# A minibinder against Aquifex aeolicus ATP synthase subunit delta

The starting design was a 94-residue minibinder with no reliably predicted position on its target, ATP synthase subunit delta from Aquifex aeolicus. All structures and binding outcomes here were computed, and none was measured.

Target sequence: MLKRKELARKAVRLIVKKVPKEKESILKVDEFLGTLSTAYRKDKLLRNFFLSPQIDRNAKVKALESLAKKYDVPKEVLEVLEYLIDINAMALIPEIKRLYELELEKLMGMLKGELILAKKPSKKLLEKITKTINDILNRQIEIEVKEDPSLIGGFVFKTQAFVLDTSVKTQLEKLARVGGV

Starting design: GPEILGELNLTVYVTHRKFPDGSRRVTMIAIDEDGNIVLPLSLERYPDGSINAYELALDFLERVMRIAMEDEGLDYKKINMDIEREVIYYSDDN

Computed backbone of the complex, before any changes:
């Protein structure tokens, strides 16, 4: 029991690591896992199919691939589930779905960010900053722009995972400290 | 239009602080050939994050610096950054 729970946690961590950080991809994986979890819980034939040692690996993998294709599931996520077939751990699917749901709010929060500037940016400047953020993070961030004149200049960019601060306010605070360069 | 400049050579000093709650702060200070501080950058990663704070801060440093310089009318052909020293601290406050 404890080893099975730990294995489900490891599978979810790997799925979260591999899922493209786009809203559509994250939600499609959730939908796929939900459908698979429901089918596994309610369909005795499907359950017996994946658990039976008399059905070879290739047949189980092909069935999984066929189901995943309908939901446009990313290949990298599908590979994690195929590994579960290899170790005869498809019984973990309902727990994996439950754990993925707990991660879903965090994943969706990582698609949002605050950009705080001292004064309202030009449209051109905002487009450059937004493009740069998206390129670095390799994802499309929904950015909410806020104005805070106390920054003096520069910007602060916040997400659920980190805070990036390039403001003049912070630069001046650092210069006021002992221990120059 | 702005003047197109040659190369800008920067020395980058990195401080990596680790806190008891698992959070991390990466501070980078870019210094030009004259010893001026060009852009300090601080990135704090919340606990339980899977993000590599050092690599992320380095990516942001280069890109943010270009945006800031272009906004000031400075257009360097190339910005060279040389990581001179990394220092790792363990801190007892957040």
């Amino acid at each position: 029991m404890l080893k099975r729970k730990e294995l489900a946690r490891k599978a979810v961590r790997l799925i979260v690591k591999k899922v493209p950080k786009e809203k559509e991809s994250i939600l499609k994986v959730d939908e796929f896992l939900g459908t698979l979890s429901t089918a596994y819980r309610k369909d005795k034939l499907l359950r017996n199919f994946f658990l039976s040692p008399q059905i070879d690996r290739n047949a189980k993998v092909k069935a999984l691939e066929s189901l995943a294709k309908k939901y446009d599931v990313p290949k990298e996520v599908l590979e994690v589930l195929e590994y579960l077939i290899d170790i005869n751990a498809m019984a973990l699917i309902p727990e994996i779905k439950r754990l993925y749901e707990l991660e879903l709010e965090k994943l969706m929060g990582m698609l949002k960010g605050e950009l705080i500037l001292a004064k309202k940016p030009s449209k051109k400047l905002l487009e450059k900053i937004t493009k740069t953020i998206n390129d670095i993070l390799n994802r499309q961030i929904e950015i909410e722009v806020k104005e805070d004149p106390s920054l003096i200049g520069g910007f602060v960019f916040k997400t659920q995972a980190f805070v990036l601060d390039t403001s003049v306010k912070t630069q001046l605070e650092k210069l006021a400290r002992v221990g120059g360069v | 239009g702005p003047e197109i400049l040659g190369e800008l050579n920067l020395t980058v000093y990195v401080t990596h602080r680790k806190f008891p709650d698992g959070s991390r702060r990466v501070t980078m200070i870019a210094i030009d050939e004259d010893g001026n501080i060009v852009l300090p950058l601080s990135l704090e990663r919340y606990p339980d994050g899977s993000i590599n704070a050092y690599e992320l801060a380095l990516d942001f440093l280069e890109r943010v610096m270009r945006i800031a310089m272009e906004d000031e009318g400075l257009d360097y052909k190339k910005i060279n950054m040389d990581i001179e020293r990394e220092v790792i601290y363990y801190s007892d406050d957040n």

Target residues are labelled as such throughout, and all other residues belong to the binder.

## The binder's first helix and nearby positions

The first variant combined L39->S in the fourth strand, Y46->F in the following loop and L56->D in the first helix. None of the original residues had contacts that could be assigned. The variant was predicted to bind as poorly as the start. It also lacked a dependable placement, so the start remained the running best.

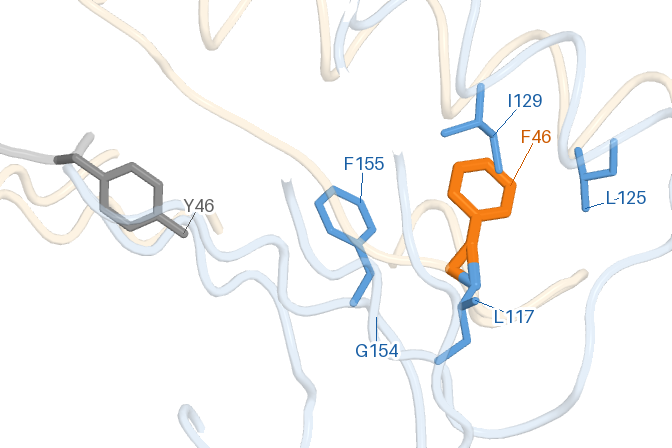
Y46->F near target L117, L125, I129, G154 and F155, with the old binder overlaid on the new pose, the old side chain gray, the new one orange and target residues blue. Dashes in these pictures mark polar contacts in a single prediction; the text follows the consensus of the predictions, so the two can differ.

D71->E lengthened an acidic side chain in the helix, again with no known contacts beforehand. This variant was expected to be a far stronger binder and became the running best. The binder now had a defined position, with E71 lying against target L125 and forming a salt bridge with target K128. The extra methylene probably let the carboxylate reach the lysine while adding nonpolar contact with the leucine.

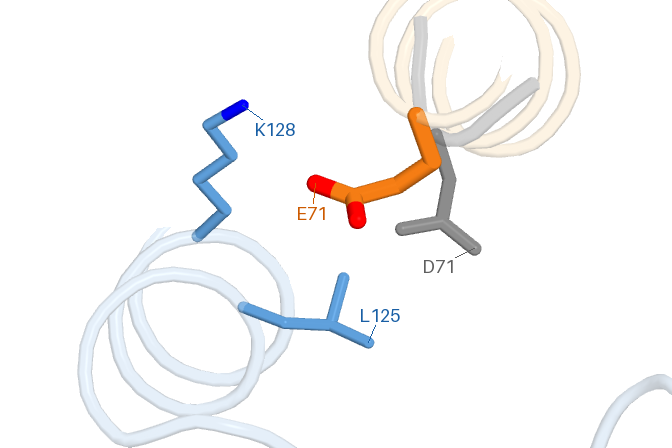
D71->E beside target L125 and K128.

I67->S replaced a helix residue that rested against target K128, I129 and T132. Predicted binding was far worse, and the substitution was dropped. The complex lost its defined arrangement, likely because a small, polar serine could not cover the stretch of target helix that isoleucine had buried.

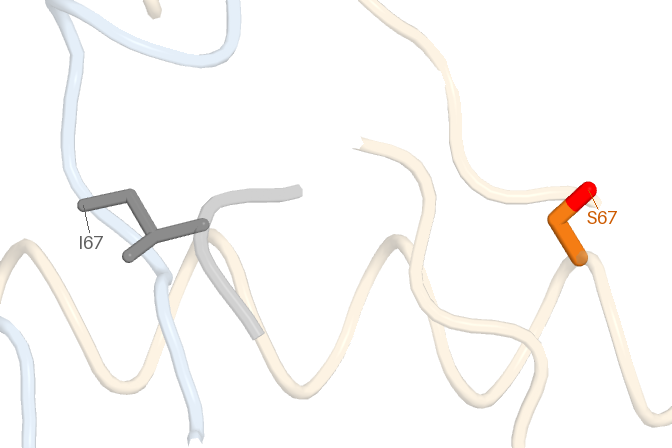
I67->S with the old binder overlaid on the new pose and no target residue near enough to draw.

## The paired strands and adjoining helix face

The next variant carried S42->T and E44->K in the fourth strand and E55->P in the helix. The backbones of S42 and E44 were hydrogen bonded to those of target D165 and V163, respectively, while E55 had no lasting target contact. The result was expected to be a much weaker binder and was set aside. No trustworthy placement remained. Proline may have distorted the helix, but its effect could not be separated from the strand changes.

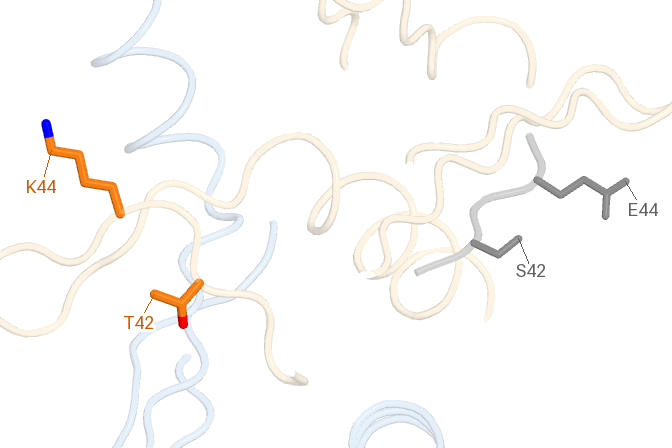
S42->T and E44->K with the old binder overlaid on the new pose and no target residue within drawing range.

F60->W enlarged a helix residue nestled among target I133, I136, F162 and L164. It was predicted to bind far worse and was not kept. The binder no longer settled in a clear position, suggesting that this hydrophobic pocket between the target's helix and strand could not accommodate the bulkier indole.

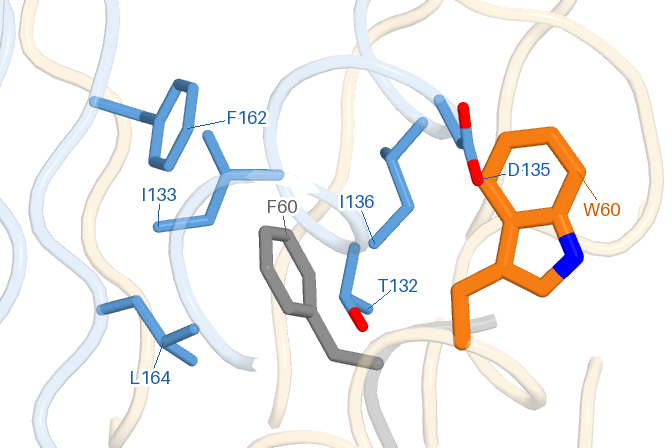
F60->W with target T132, I133, D135, I136, F162 and L164.

R45->M, Y46->S and I67->D were tried together. Strand residue R45 had touched target F162, and Y46 had covered target Q160, A161 and F162 while sharing a backbone hydrogen bond with that alanine. I67 had met target K128, I129 and T132. This variant was expected to be a far weaker binder and was discarded. Its placement was uncertain. Losing the aromatic ring and putting a charge at a packed helix position were both plausible causes.

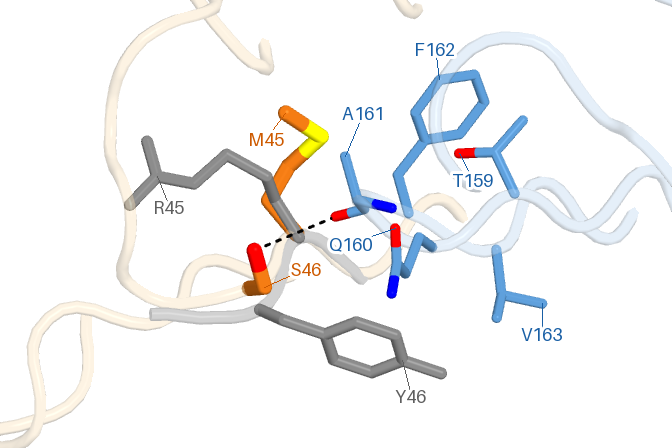
Y46->S and R45->M with target T159, Q160, A161, F162 and V163.

Another variant joined S42->I and E44->K with D59->A in the helix. S42 and E44 had supplied backbone bonds to target D165 and V163, and D59 had leaned on target I136. It was predicted to bind better, and all three substitutions were carried forward. Both backbone bonds survived, A59 still met target I136, and I42 added packing against target T170 and K174. Elsewhere, I37 reached target L175 and V64 reached target T166. More nonpolar contact around an intact strand pairing may have explained the gain, although no substitution was isolated.

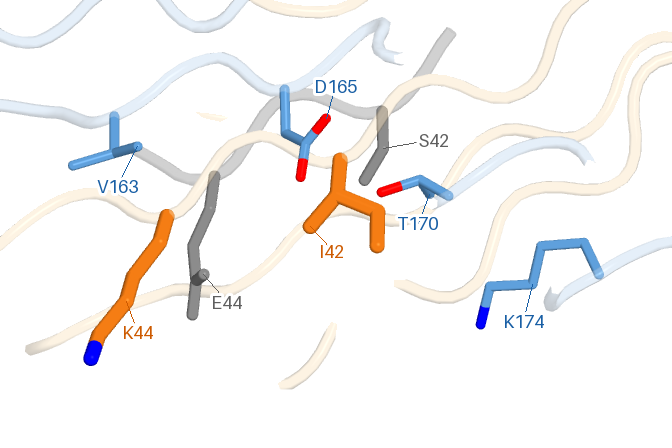
S42->I and E44->K with target V163, D165, T170 and K174.

L41->T in the strand came with R63->S and E71->L in the helix. L41 had sat against target L164 and T166, R63 against target T132 and I136, and E71 against target L125, with its salt bridge to target K128. The combination was predicted to bind much worse, leaving the running best unchanged. No reliable interface emerged, perhaps because two packing side chains had been shortened and a charge pair removed at once.

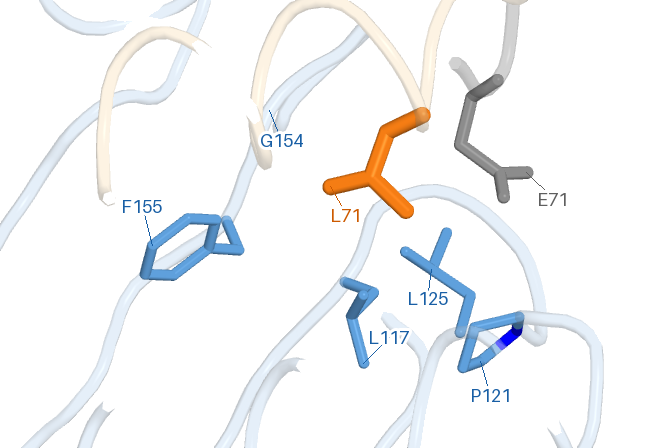
E71->L near target L117, P121, L125, G154 and F155, with the old binder overlaid on the new pose.

## The edges of the interface

R45->Q, I51->D and R63->P altered strand, loop and helix together. R45 had rested on target F162, I51 had grazed target A161 and F162, and R63 had contacted target T132 and I136. The variant was expected to be a slightly stronger binder and became the running best. Q45 only brushed target A161 and F162, D51 had no consistent partner, and P63 retained target I136. F60 gained contact with target L137, but the substituted residues touched less than before, so their contacts did not explain the improvement.

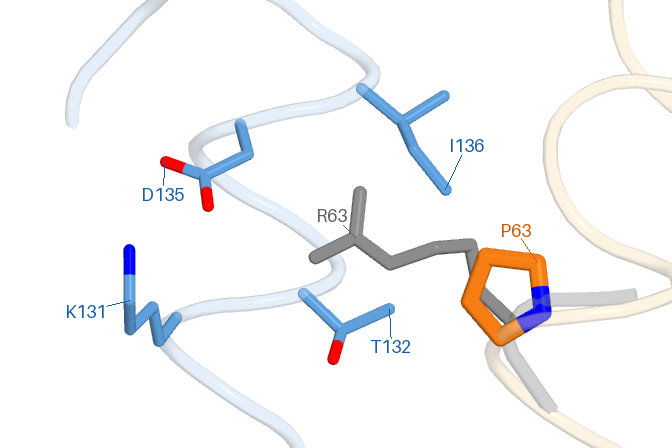
R63->P with target K131, T132, D135 and I136.

R24->E in the third strand was combined with L39->F and P40->V in the fourth. R24 had no regular contact with the target, L39 skimmed target T166, and P40 lay against target Q171. Predicted binding was slightly better, and all three were kept. F39 now packed against target T166, V40 met both target Q171 and K174, and E24 remained without a partner. A larger ring and a valine well suited to a strand may have improved the fit, though their separate contributions were unknown.

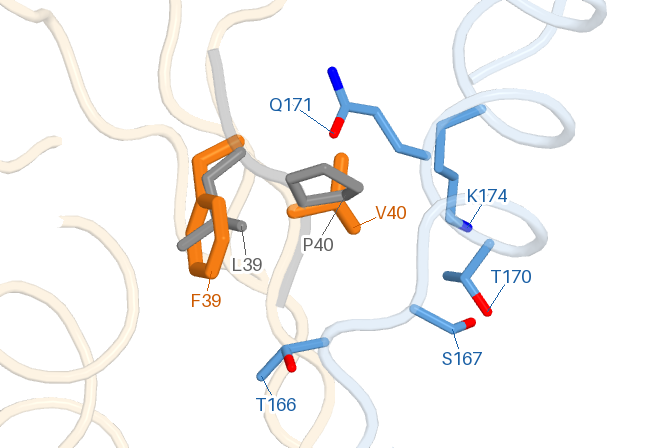
P40->V and L39->F with target T166, S167, T170, Q171 and K174.

## The binder's loop and mid-helix

G49->A in the loop was tried with A59->R and P63->R in the helix. G49 had only glancing contact with target A161, as did A59 with target I136, while P63 sat against that same isoleucine. The variant was predicted to bind about equally well and was not adopted.

A49 brushed target L102 and A161, and R59 packed against target I136. R63 met target T132 and formed a salt bridge with target D135, but lay near the like charge of target K131. D21 and P47 gained hydrogen bonds involving backbone atoms with target K5 and R98, respectively, and D48 reached target R9. Meanwhile F60 lost target F162 and I67 lost target T132, so gains and losses may have cancelled.

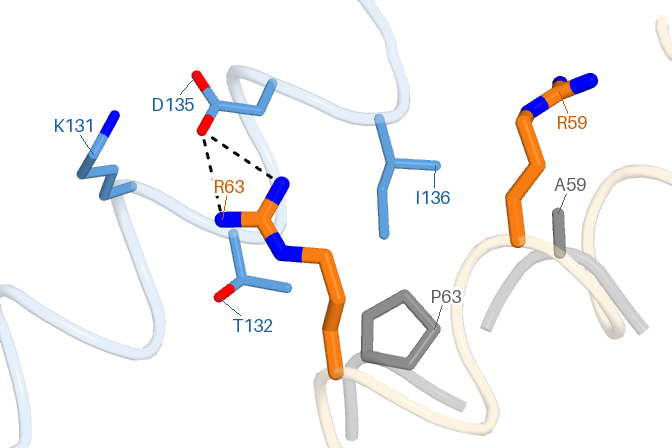
P63->R and A59->R with target K131, T132, D135 and I136.

G49->A was next combined with V64->L in the helix and D82->K in the sixth strand. G49 had grazed target A161, V64 had touched target F155 and T166, and D82 had no stable target contact. Expected binding was essentially unchanged, and the running best stood. L64 contacted target T132, F155 and L164, A49 skimmed target L102 and A161, and K82 found no partner. The D21 and P47 hydrogen bonds reappeared, and D48 formed a salt bridge with target R9. Again F60 lost target F162 and I67 lost target T132, possibly offsetting those additions.

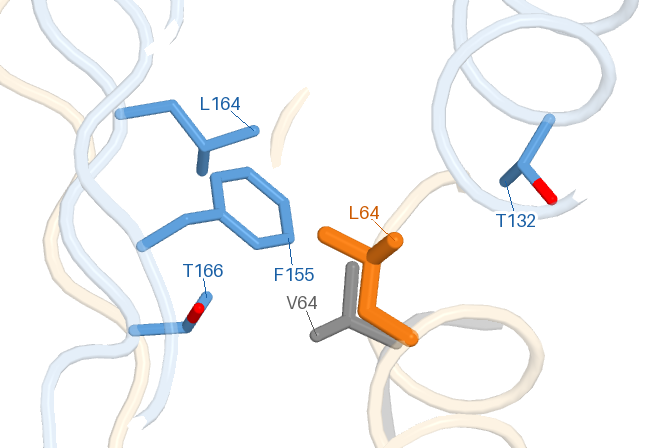
V64->L with target T132, F155, L164 and T166.

G49->A was then made alone, adding a methyl group where glycine had lightly touched target A161. This variant was predicted to bind slightly better and became the running best. A49 itself still made only that faint contact. However, D48 gained a salt bridge with target R9 and packing against target L99, and D21 gained its bond to target K5, although F60 lost target F162. Alanine probably acted indirectly, by restricting the loop's flexibility.

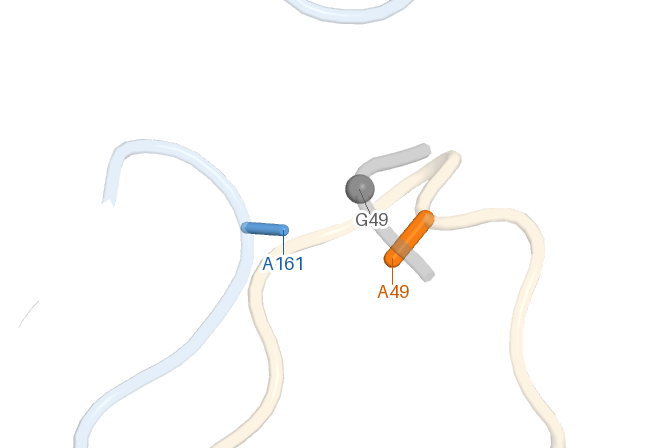
G49->A beside target A161, with the old binder overlaid on the new pose.

P63->D put an acid at the helix position that had rested on target I136. The variant was expected to be neither a stronger nor a weaker binder, so proline stayed. D63 touched target T132 instead and A49 packed more closely against target A161, while I67 lost target T132 and D21 lost its bond to target K5. Position 63 appeared to tolerate quite different side chains.

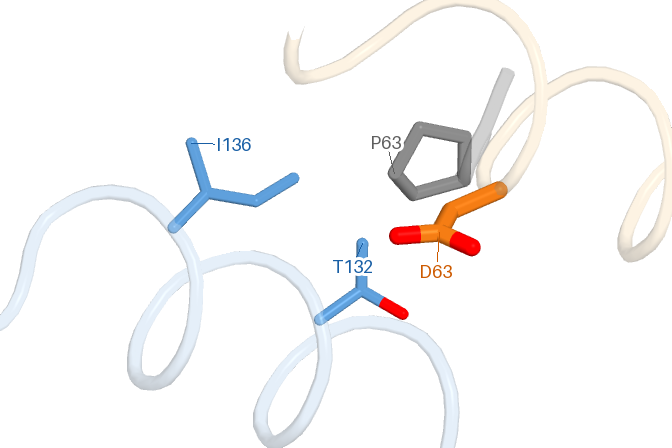
P63->D with target T132 and I136.

Y46->F removed the hydroxyl from the loop residue that covered target Q160, A161, F162 and V163 and bonded to the backbone of target A161. Predicted binding was about the same, and tyrosine was retained. F46 preserved all those contacts, suggesting that the hydroxyl was dispensable. Elsewhere, R17 gained hydrogen bonds to the backbones of target G180 and V181 and packed against the latter, while D21 lost target K5 and D48 lost target R9 and L99.

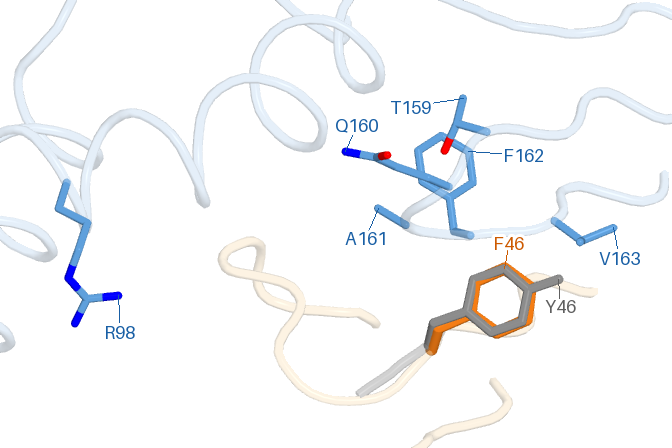
Y46->F with target R98, T159, Q160, A161, F162 and V163.

## The whole interface

The best design overall was the one produced by the lone G49->A substitution. It also carried R24->E, L39->F, P40->V, S42->I, E44->K, R45->Q, I51->D, D59->A, R63->P and D71->E. Its interface was modelled with confidence, and it was predicted to bind far better than the start.

Final design: GPEILGELNLTVYVTHRKFPDGSERVTMIAIDEDGNIVFVLILKQYPDASDNAYELALAFLEPVMRIAMEEEGLDYKKINMDIEREVIYYSDDN

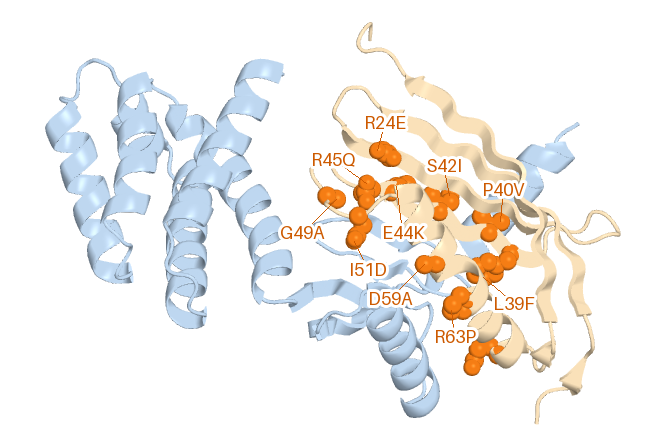
The final complex, with the target pale blue, the binder pale orange and side chains that differ from the start as orange spheres.

The predictions favored a binder that paired its backbone at positions 42, 44 and 46 with target D165, V163 and A161. Nonpolar side chains at 39 through 43 flanked this pairing, and either tyrosine or phenylalanine served at 46. In the loop, alanine was slightly preferred at 49, beside an acidic D48 that paired with target R9 and R98.

Along the helix, the predictions favored phenylalanine at 60 in the hydrophobic pocket, isoleucine at 67 against the target helix, and glutamate over aspartate at 71. In the final model, E71 lay against target L125 while E70 supplied the salt bridge to target K128. Positions 59, 63 and 64 appeared more forgiving. The clearest things to avoid were tryptophan at 60 and a small polar residue at 67. Proline at 55, threonine at 41, serine at 46 and leucine at 71 were also suspect, but were seen only alongside other substitutions.